# Mutating an antibody Fv against a Streptococcus DUF4440 domain-containing protein

Target sequence: MVEVVQKLSEKILAAIQTGNLQTVDSLISNNAVFVHMGVCLDKKGEFEAIEKGLIAVQKIDIAEEKTILSGATTIILRKLQLTAVVQGNEVTNPFVVAETYTKDNAGNWLLMSTTYTRIAIDYDDYHIS

Starting Fv, numbered sequentially along each chain: VH: QVQLVQSGAEVKKPGSSVKVSCKASGGTSSNYLYHWVRQAPGQGLEYLGYILTRNGVTNYNEKFKGRVTITADKSTSTAYMELSSLRSEDTAVYYCARPQIGAKKESPLYWGQGTMVTVSS VL: DVVMTQSPLSLPVTLGQPASISCRSSQSVVNDGGNTYLYWFQQRPGQSPRRLIYKVSNRDSGVPDRFSGSGSGTDFTLKISRVEAEDVGVYYCMQSIEMPHTFGQGTKLEIK

Structure prediction before any mutation:
């Protein structure tokens, strides 16, 4: 059960790192919302930002992962280092990323939100618990 | 360990075009960020633009809008910069530079040896 | 464009003495996340540029600890605690907060 959503998430992360989200379009709710350190995007905005290279995610290095299933809702929390190119700058930022999945009427899991929260303390001292 | 080898020096007439190549070797990935910078004789450094080879996204210095084109060929690990409608003030050494993108500390920045382009009538 | 202004443009220094190079940007080079996109490059005679310092104060691998960077907002400094003969060359600051990335005019360091 949890493994199904974890595999969906892995496909979405892989697509982000290639800049080609069309292969995972059907895995993301049309009502999905994305929060980047206080900046809110809808699905169209997120796809455009990634596909046009406004946020050019190059690598995602996951250190910790916790999955929470509650009825028709699954949350995946990850401690990770995200390397991206922004305006020609390579930047690596530490995040806790929260993904929320909901089950639709047909029983399919869809990504409903992703929230990137920057880790403010020393990365090695931070743990998801 | 990455080595960037640029194409050889060129002498061009005003109004023509030049295409400089930058071939990478010794790296472990085919998807990179390439910067292009130039330096006129006795002058400072001037940024031209970049390309992300993963998806071909480019961003150019507006000063060169319409004259500069940056491309890449992932199969040969080569980036290209083409400058058209050449003028005498385009005489410069042209450099490519590439960071090694990674998950750790900011990656080293590798530079090509430079390509002298001389524009004279 | 963000204008980067260096001073001095010519810096004769006695071997073994400290050197200091100032860089001022025409606008802030700090993004909303608190990252400061200010870099220092060295170009030795006849060579390609070499990055020394990234994000104000971080030395690249292989850069001697006699090089240090500091500053905030729009005012930045590169210091060499004890100048050596190999330090001869031109030093550039650069911003990458926005396109086009821009360099200072350069500071030529010479041994007098």
């Amino acid at each position: 059960m949890v493994e199904v959503v974890q595999k969906l998430s892995e496909k979405i992360l892989a697509a982000i790192q290639t800049g080609n989200l069309q292969t995972v379009d059907s895995l993301i709710s049309n009502n999905a919302v994305f929060v980047h350190m206080g900046v809110c995007l809808d699905k169209k905005g997120e796809f455009e930002a990634i596909e046009k290279g406004l946020i050019a995610v190059q690598k995602i290095d996951i250190a910790e992962e916790k999955t929470i299933l509650s009825g028709a809702t699954t949350i995946i929390l990850r401690k990770l280092q995200l390397t991206a190119v922004v305006q020609g700058n390579e930047v690596t930022n530490p995040f806790v990323v929260a993904e929320t999945y909901t089950k639709d009427n047909a029983g399919n899991w869809l990504l409903m939100s992703t929230t990137y929260t920057r880790i403010a303390i020393d990365y090695d001292d931070y743990h998801i618990s | 360990q990455v080595q960037l080898v640029q194409s050889g020096a060129e002498v061009k007439k005003p109004g023509s075009s030049v295409k400089v190549s930058c071939k990478a070797s010794g790296g472990t990935s085919s998807n990179y960020l390439y910067h292009w910078v130039r330096q006129a004789p006795g002058q400072g450094l001037e940024y031209l633009g970049y390309i992300l080879t993963r998806n071909g996204v480019t961003n150019y210095n507006e000063k060169f809008k319409g004259r500069v084109t940056i491309t890449a060929d992932k199969s040969t690990s080569t980036a290209y910069m083409e400058l058209s409608s050449l003028r005498s003030e385009d005489t410069a050494v042209y450099y490519c530079a590439r960071p090694q993108i990674g998950a750790k500390k900011e990656s080293p920045l590798y530079w090509g040896q430079g390509t002298m382009v001389t524009v004279s009538s | 464009d963000v204008v980067m202004t260096q001073s001095p443009l010519s810096l004769p220094v006695t071997l073994g003495q400290p050197a200091s190079i100032s860089c001022r940007s025409s606008q802030s080079v700090v993004n909303d996340g608190g990252n400061t996109y200010l870099y220092w490059f060295q170009q030795r005679p006849g060579q390609s540029p070499r990055r020394l310092i990234y994000k104000v104060s971080n030395r690249d691998s292989g850069v001697p600890d006699r090089f240090s960077g500091s500053g905030s907002g729009t005012d930045f400094t590169l210091k060499i605690s004890r100048v050596e003969a190999e330090d001869v060359g031109v030093y550039y600051c650069m911003q990458s907060i926005e396109m086009p990335h821009t360099f200072g005019q350069g500071t030529k360091l010479e041994i007098k």

Every structure here is computed, and every effect on binding comes from a calculated interface score rather than an experiment.

## Heavy-chain glutamate 106 to asparagine and serine 107 to proline

This candidate scores below the starting design. The mutations remove a charge and constrain the CDR-H3 backbone, but neither design has a reliable pose to explain the loss.

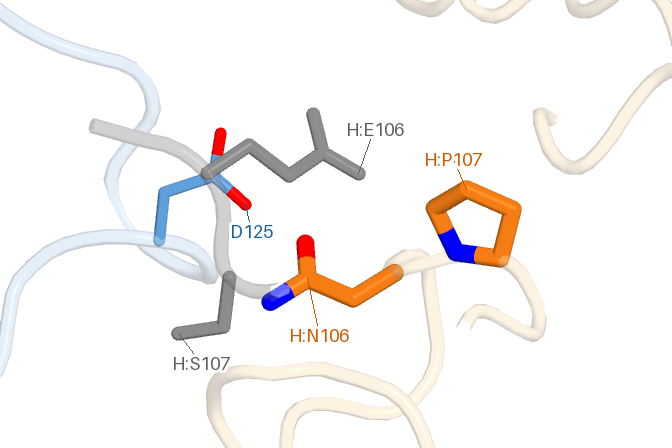
Heavy-chain glutamate 106 to asparagine and serine 107 to proline near target Asp125, overlaid on the new pose, with old side chains gray, new ones orange and the target blue. These views use one predicted model apiece and draw its polar contacts as dashes; the text counts only contacts that most of the models share.

## Heavy-chain isoleucine 101 to valine

Trimming one carbon from this CDR-H3 side chain weakens the modelled interaction. The pose remains too uncertain to say why.

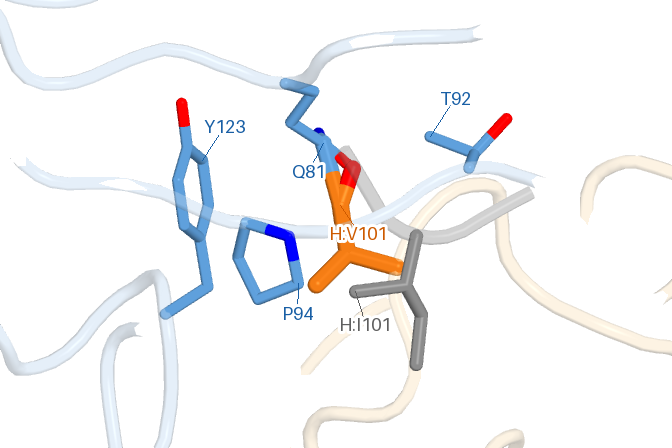
Heavy-chain isoleucine 101 to valine, with target Gln81, Thr92, Pro94 and Tyr123.

## Heavy-chain alanine 103 to serine and light-chain methionine 99 to leucine

The score is essentially unchanged, and neither mutation is kept. No dependable contacts can be assigned in CDR-H3 or CDR-L3.

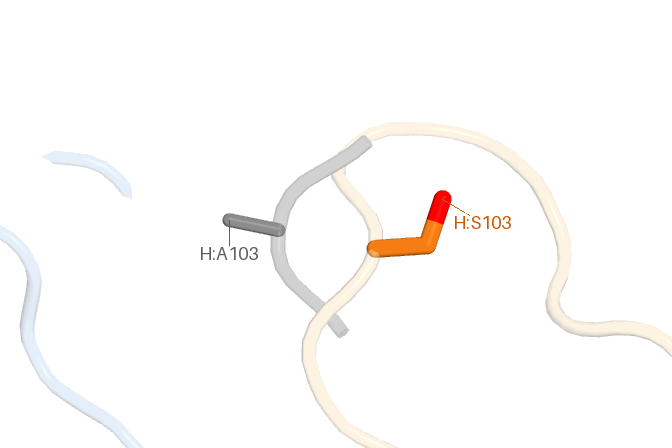
Heavy-chain alanine 103 to serine, with no target residue near enough to draw.

## Heavy-chain lysine 104 to methionine

Removing this CDR-H3 charge puts the candidate below the starting design, again without a trustworthy pose to interpret.

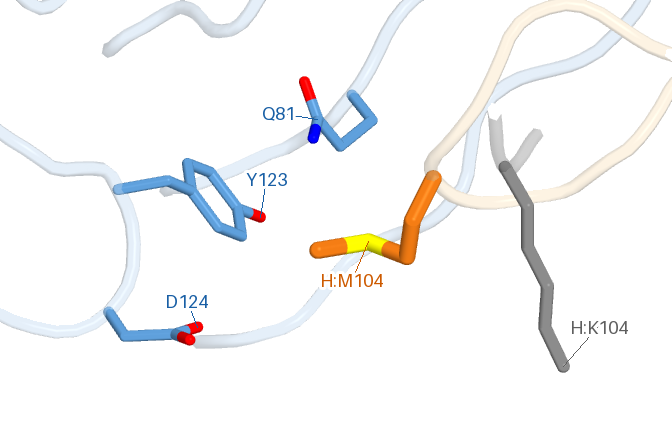
Heavy-chain lysine 104 to methionine, with target Gln81, Tyr123 and Asp124.

## Light-chain asparagine 35 to aspartate

The modelled interaction gets stronger, making this the best design so far. Asp35 adds a negative charge to CDR-L1 but has no persistent target contact to explain the gain.

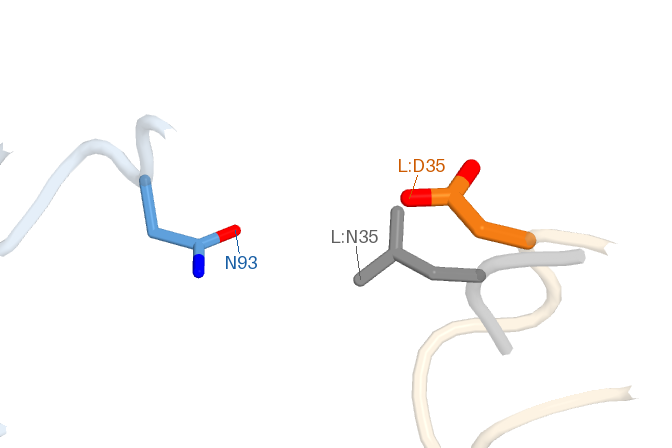
Light-chain asparagine 35 to aspartate, with target Asn93.

## Heavy-chain leucine 52 to isoleucine and lysine 104 to glycine

This pair scores above the best design so far and is kept. In CDR-H2, Ile52 rests against target Val85 as leucine did, while position 104 holds no stable contact before or after. Heavy-chain Arg54 gains packing against target Gln58. Glycine may let CDR-H3 settle differently, but the two mutations' effects cannot be separated.

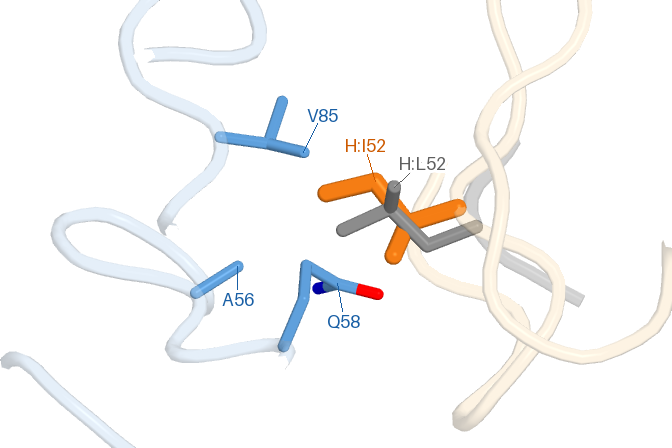
Heavy-chain leucine 52 to isoleucine, with target Ala56, Gln58 and Val85.

## Heavy-chain proline 99 to arginine

The modelled interaction strengthens, and Arg99 is carried forward. Proline had no lasting contact, whereas arginine forms a salt bridge from CDR-H3 to target Glu90. Heavy-chain Asn31 gains a hydrogen bond to target Gln58, and the light-chain Met99 backbone gains one to target Gln87, although some heavy-chain packing is lost.

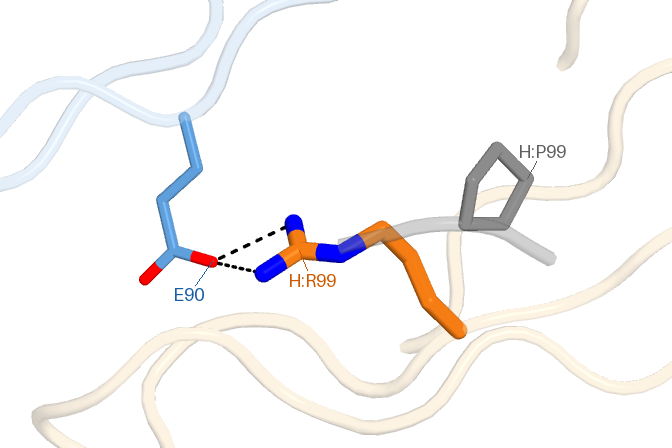
Heavy-chain proline 99 to arginine, with target Glu90.

## Heavy-chain arginine 99 to lysine

Lysine scores about level with arginine, which stays. The salt bridge to target Glu90 disappears at no evident cost, so the earlier gain may owe more to removing proline or adding positive charge than to that particular bond.

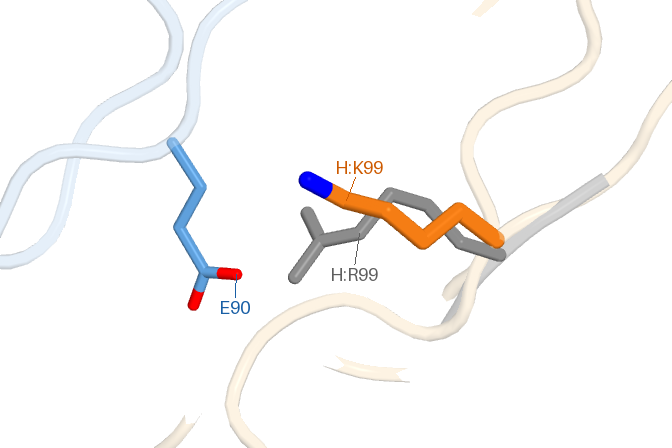
Heavy-chain arginine 99 to lysine, with target Glu90.

## Heavy-chain isoleucine 52 to leucine and valine 57 to phenylalanine

The candidate scores above the best design so far and replaces it. Restored Leu52 still meets target Val85. Where Val57 reached only target Gly53, Phe57 also covers Gly19, Glu51, Lys52 and Ala56, and its CDR-H2 neighbours Arg54 and Asn55 gain contacts with target Gln17. The broad ring plausibly helps, though it is not introduced alone.

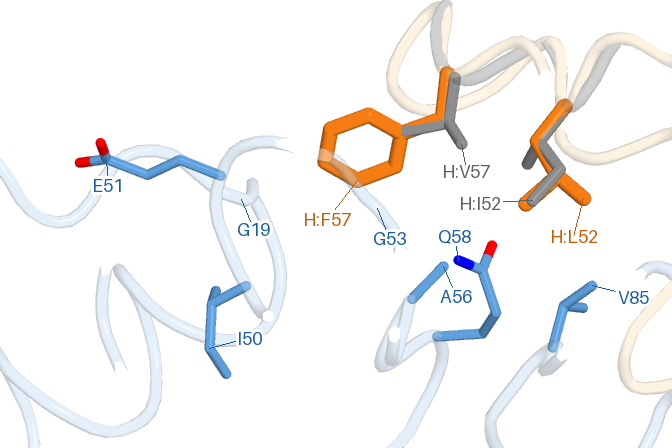
Heavy-chain isoleucine 52 to leucine and valine 57 to phenylalanine, with target Gly19, Glu51, Gly53, Ala56 and Val85.

## Heavy-chain glycine 102 to methionine

The modelled interaction gets weaker. The Gly102 backbone hydrogen-bonds to target Lys59 and Glu90, whereas Met102 keeps only Glu90. The next two CDR-H3 residues gain backbone bonds to that glutamate, but packing is lost elsewhere, including heavy-chain Ile101 against target Val85. The added bulk may shift the loop.

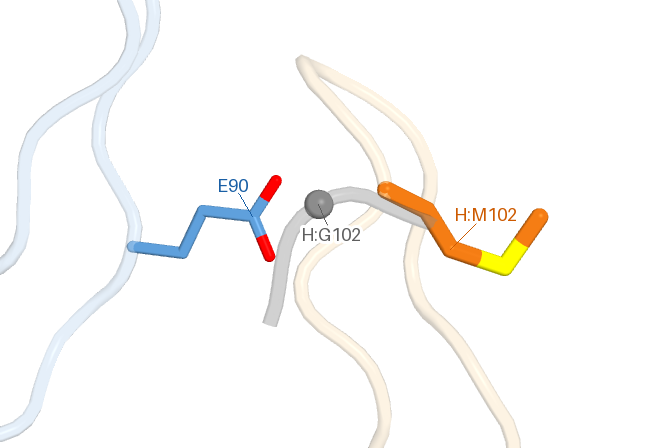
Heavy-chain glycine 102 to methionine, with target Glu90.

## Heavy-chain phenylalanine 57 to lysine

Lysine scores below phenylalanine. It hydrogen-bonds to the backbone of target Gly19 and Glu51 but gives up packing on Lys52, Gly53 and Ala56. Heavy-chain Arg54 and Asn55 also lose hydrogen bonds. This patch appears to suit a flat ring better than a flexible, charged chain.

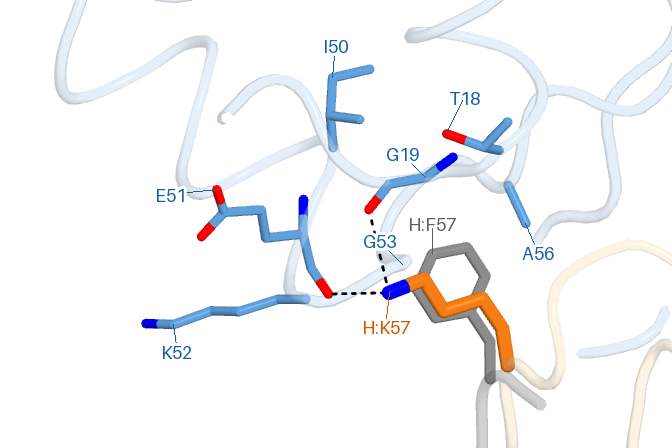
Heavy-chain phenylalanine 57 to lysine, with target Gly19, Glu51, Lys52, Gly53 and Ala56.

## Heavy-chain serine 29 to phenylalanine and asparagine 55 to serine

Together these weaken the modelled interaction. Position 29 in CDR-H1 makes no lasting contact either way. Asn55 hydrogen-bonds to target Gln58 and the Gln17 backbone, while Ser55 only grazes target Thr18. Serine may be too short, though Phe29 could also contribute.

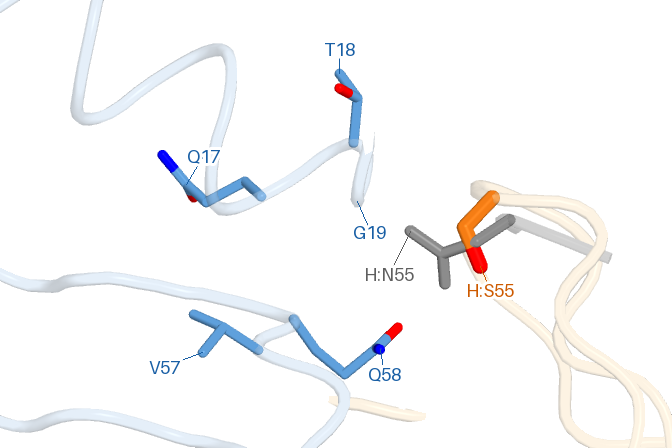
Heavy-chain asparagine 55 to serine, with target Gln17, Thr18 and Gln58.

## Light-chain asparagine 31 to aspartate, tyrosine 37 to histidine and isoleucine 97 to valine

The modelled interaction gets stronger, and all three are kept. In CDR-L1, His37 retains tyrosine's packing on target Asn89 and adds a hydrogen bond, a natural pairing of imidazole and amide. Asp31 only brushes target Val91, and Val97, like isoleucine, skims target Gln87 and Asn89. New hydrogen bonds join the light-chain Gly33 backbone to target Arg118, and heavy-chain Asn55 to the target Thr18 backbone. No single mutation can take the credit.

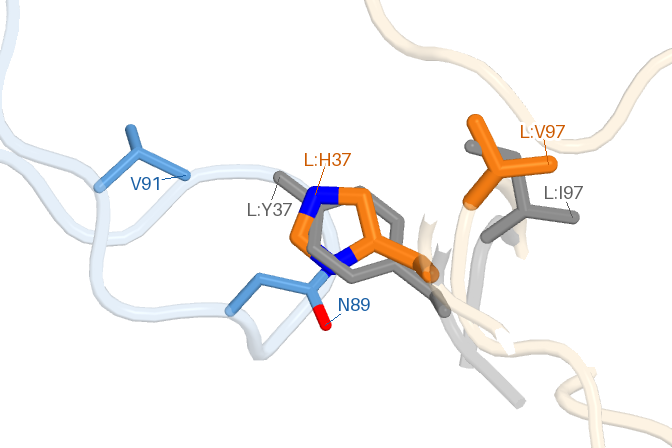
Light-chain tyrosine 37 to histidine and isoleucine 97 to valine, with target Asn89 and Val91.

## Light-chain glutamate 98 to glutamine

The score holds about steady, so Glu98 remains. Both residues lie at the fringe of target Gln87, suggesting that this CDR-L3 charge matters little.

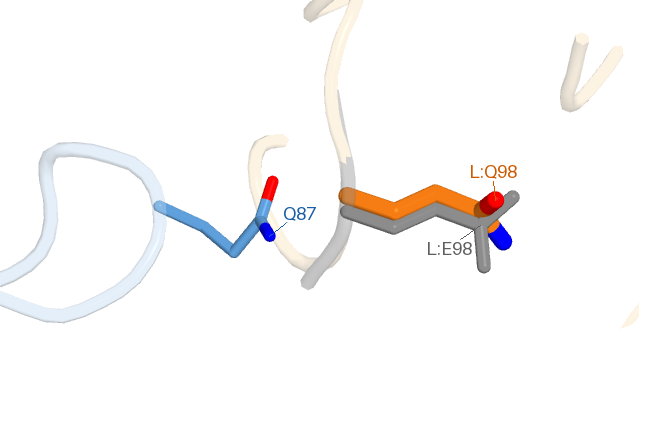
Light-chain glutamate 98 to glutamine, with target Gln87.

## Heavy-chain leucine 52 to phenylalanine and isoleucine 101 to valine

This candidate scores below the best design so far. Phe52 keeps target Val85 but trades Gln58 for Ala56, while heavy-chain Phe57 loses target Ala56 and Glu51. The rings may compete for space. Val101 preserves isoleucine's contacts, but it scored lower alone in the starting design and may share the cost.

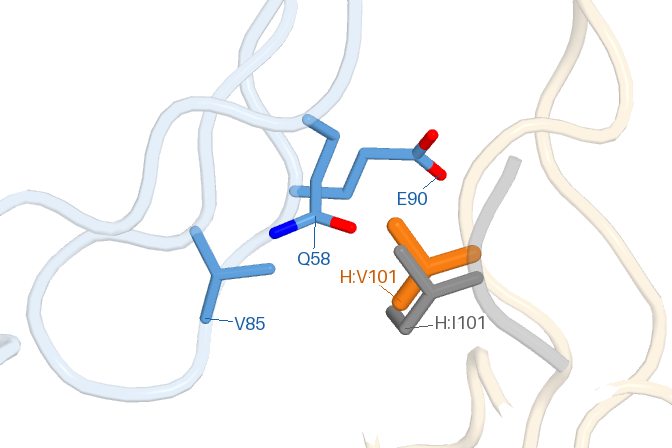
Heavy-chain isoleucine 101 to valine, with target Gln58, Val85 and Glu90.

## Light-chain glycine 33 to lysine

The modelled interaction gets far weaker. Lys33 hydrogen-bonds to the backbone of target Thr92, but glycine's backbone bond to target Arg118 is lost, as is the bond from heavy-chain Asn55 to target Thr18. A side chain may distort CDR-L1, and a positive one may repel the target arginine.

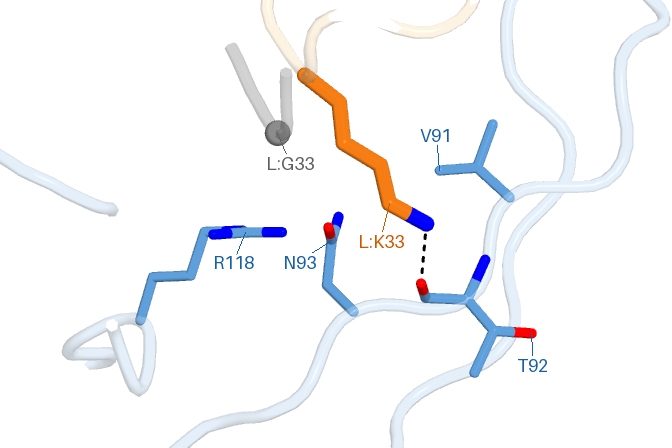
Light-chain glycine 33 to lysine, with target Val91, Thr92, Asn93 and Arg118.

## Heavy-chain phenylalanine 57 to tyrosine, with light-chain tyrosine 37 restored from histidine and glutamate 98 to glutamine

The combination scores below the best design so far. Tyr57 loses packing on target Glu51 and Ala56. Changing histidine 37 to tyrosine removes its hydrogen bond to target Asn89, and light-chain Gly33 releases target Arg118. Since Gln98 was neutral alone, one or both tyrosines probably cause the loss.

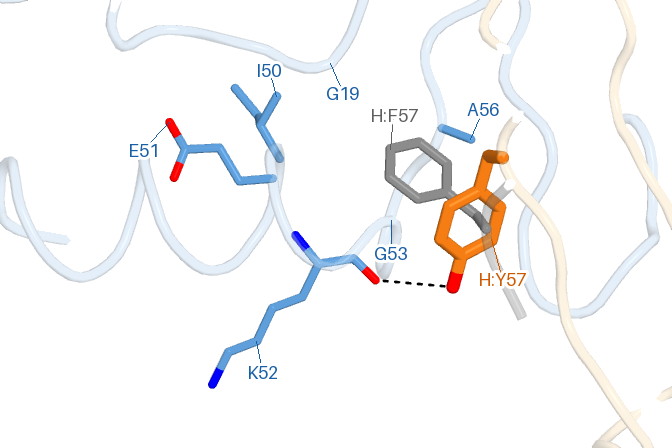
Heavy-chain phenylalanine 57 to tyrosine, with target Glu51, Lys52, Gly53 and Ala56.

## The resulting design

The best overall is the candidate that introduces light-chain Asp31, His37 and Val97. It also carries light-chain Asp35 and heavy-chain Phe57, Arg99 and Gly104. It scores far above the start and has a confidently predicted interface.

Final sequence: VH: QVQLVQSGAEVKKPGSSVKVSCKASGGTSSNYLYHWVRQAPGQGLEYLGYILTRNGFTNYNEKFKGRVTITADKSTSTAYMELSSLRSEDTAVYYCARRQIGAGKESPLYWGQGTMVTVSS VL: DVVMTQSPLSLPVTLGQPASISCRSSQSVVDDGGDTHLYWFQQRPGQSPRRLIYKVSNRDSGVPDRFSGSGSGTDFTLKISRVEAEDVGVYYCMQSVEMPHTFGQGTKLEIK

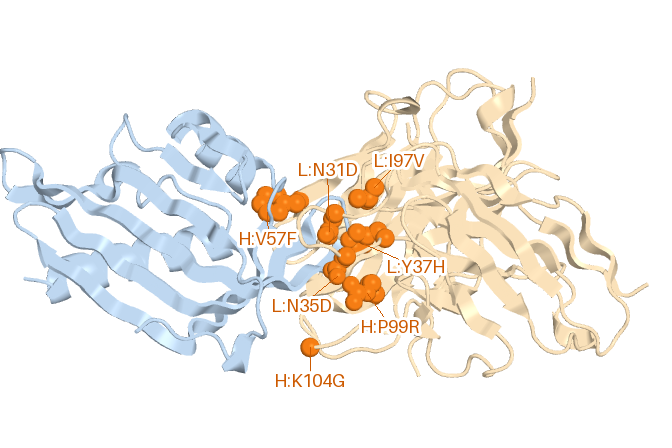
The final complex, with the target pale blue, the binder pale orange and side chains that differ from the start as orange spheres.

## What the predictions favor

On the heavy chain, the predictions favor phenylalanine at 57, spread over target Glu51, Lys52, Gly53 and Ala56, and aliphatic side chains at 52 and 101 against target Val85. Polar Asn31, Arg54 and Asn55 supply hydrogen bonds around target Gln17, Thr18 and Gln58. Near target Glu90, arginine or lysine suits position 99, and glycine suits 102.

Target Gln87, Gly88 and Asn89 are met by hydrogen-bonding groups: heavy-chain Tyr50, light-chain His37, Ser96 and His101, and the light-chain Met99 backbone. Light-chain Gly33 offers its backbone to target Arg118.

The predictions most strongly disfavor lysine at light-chain 33, followed by lysine at heavy-chain 57 and methionine at heavy-chain 102. Heavy-chain Phe52, Ser55 and Tyr57 are suspect, though tested only in combinations. On this target, new hydrogen bonds repeatedly fail to improve the score when existing packing or backbone bonds are lost.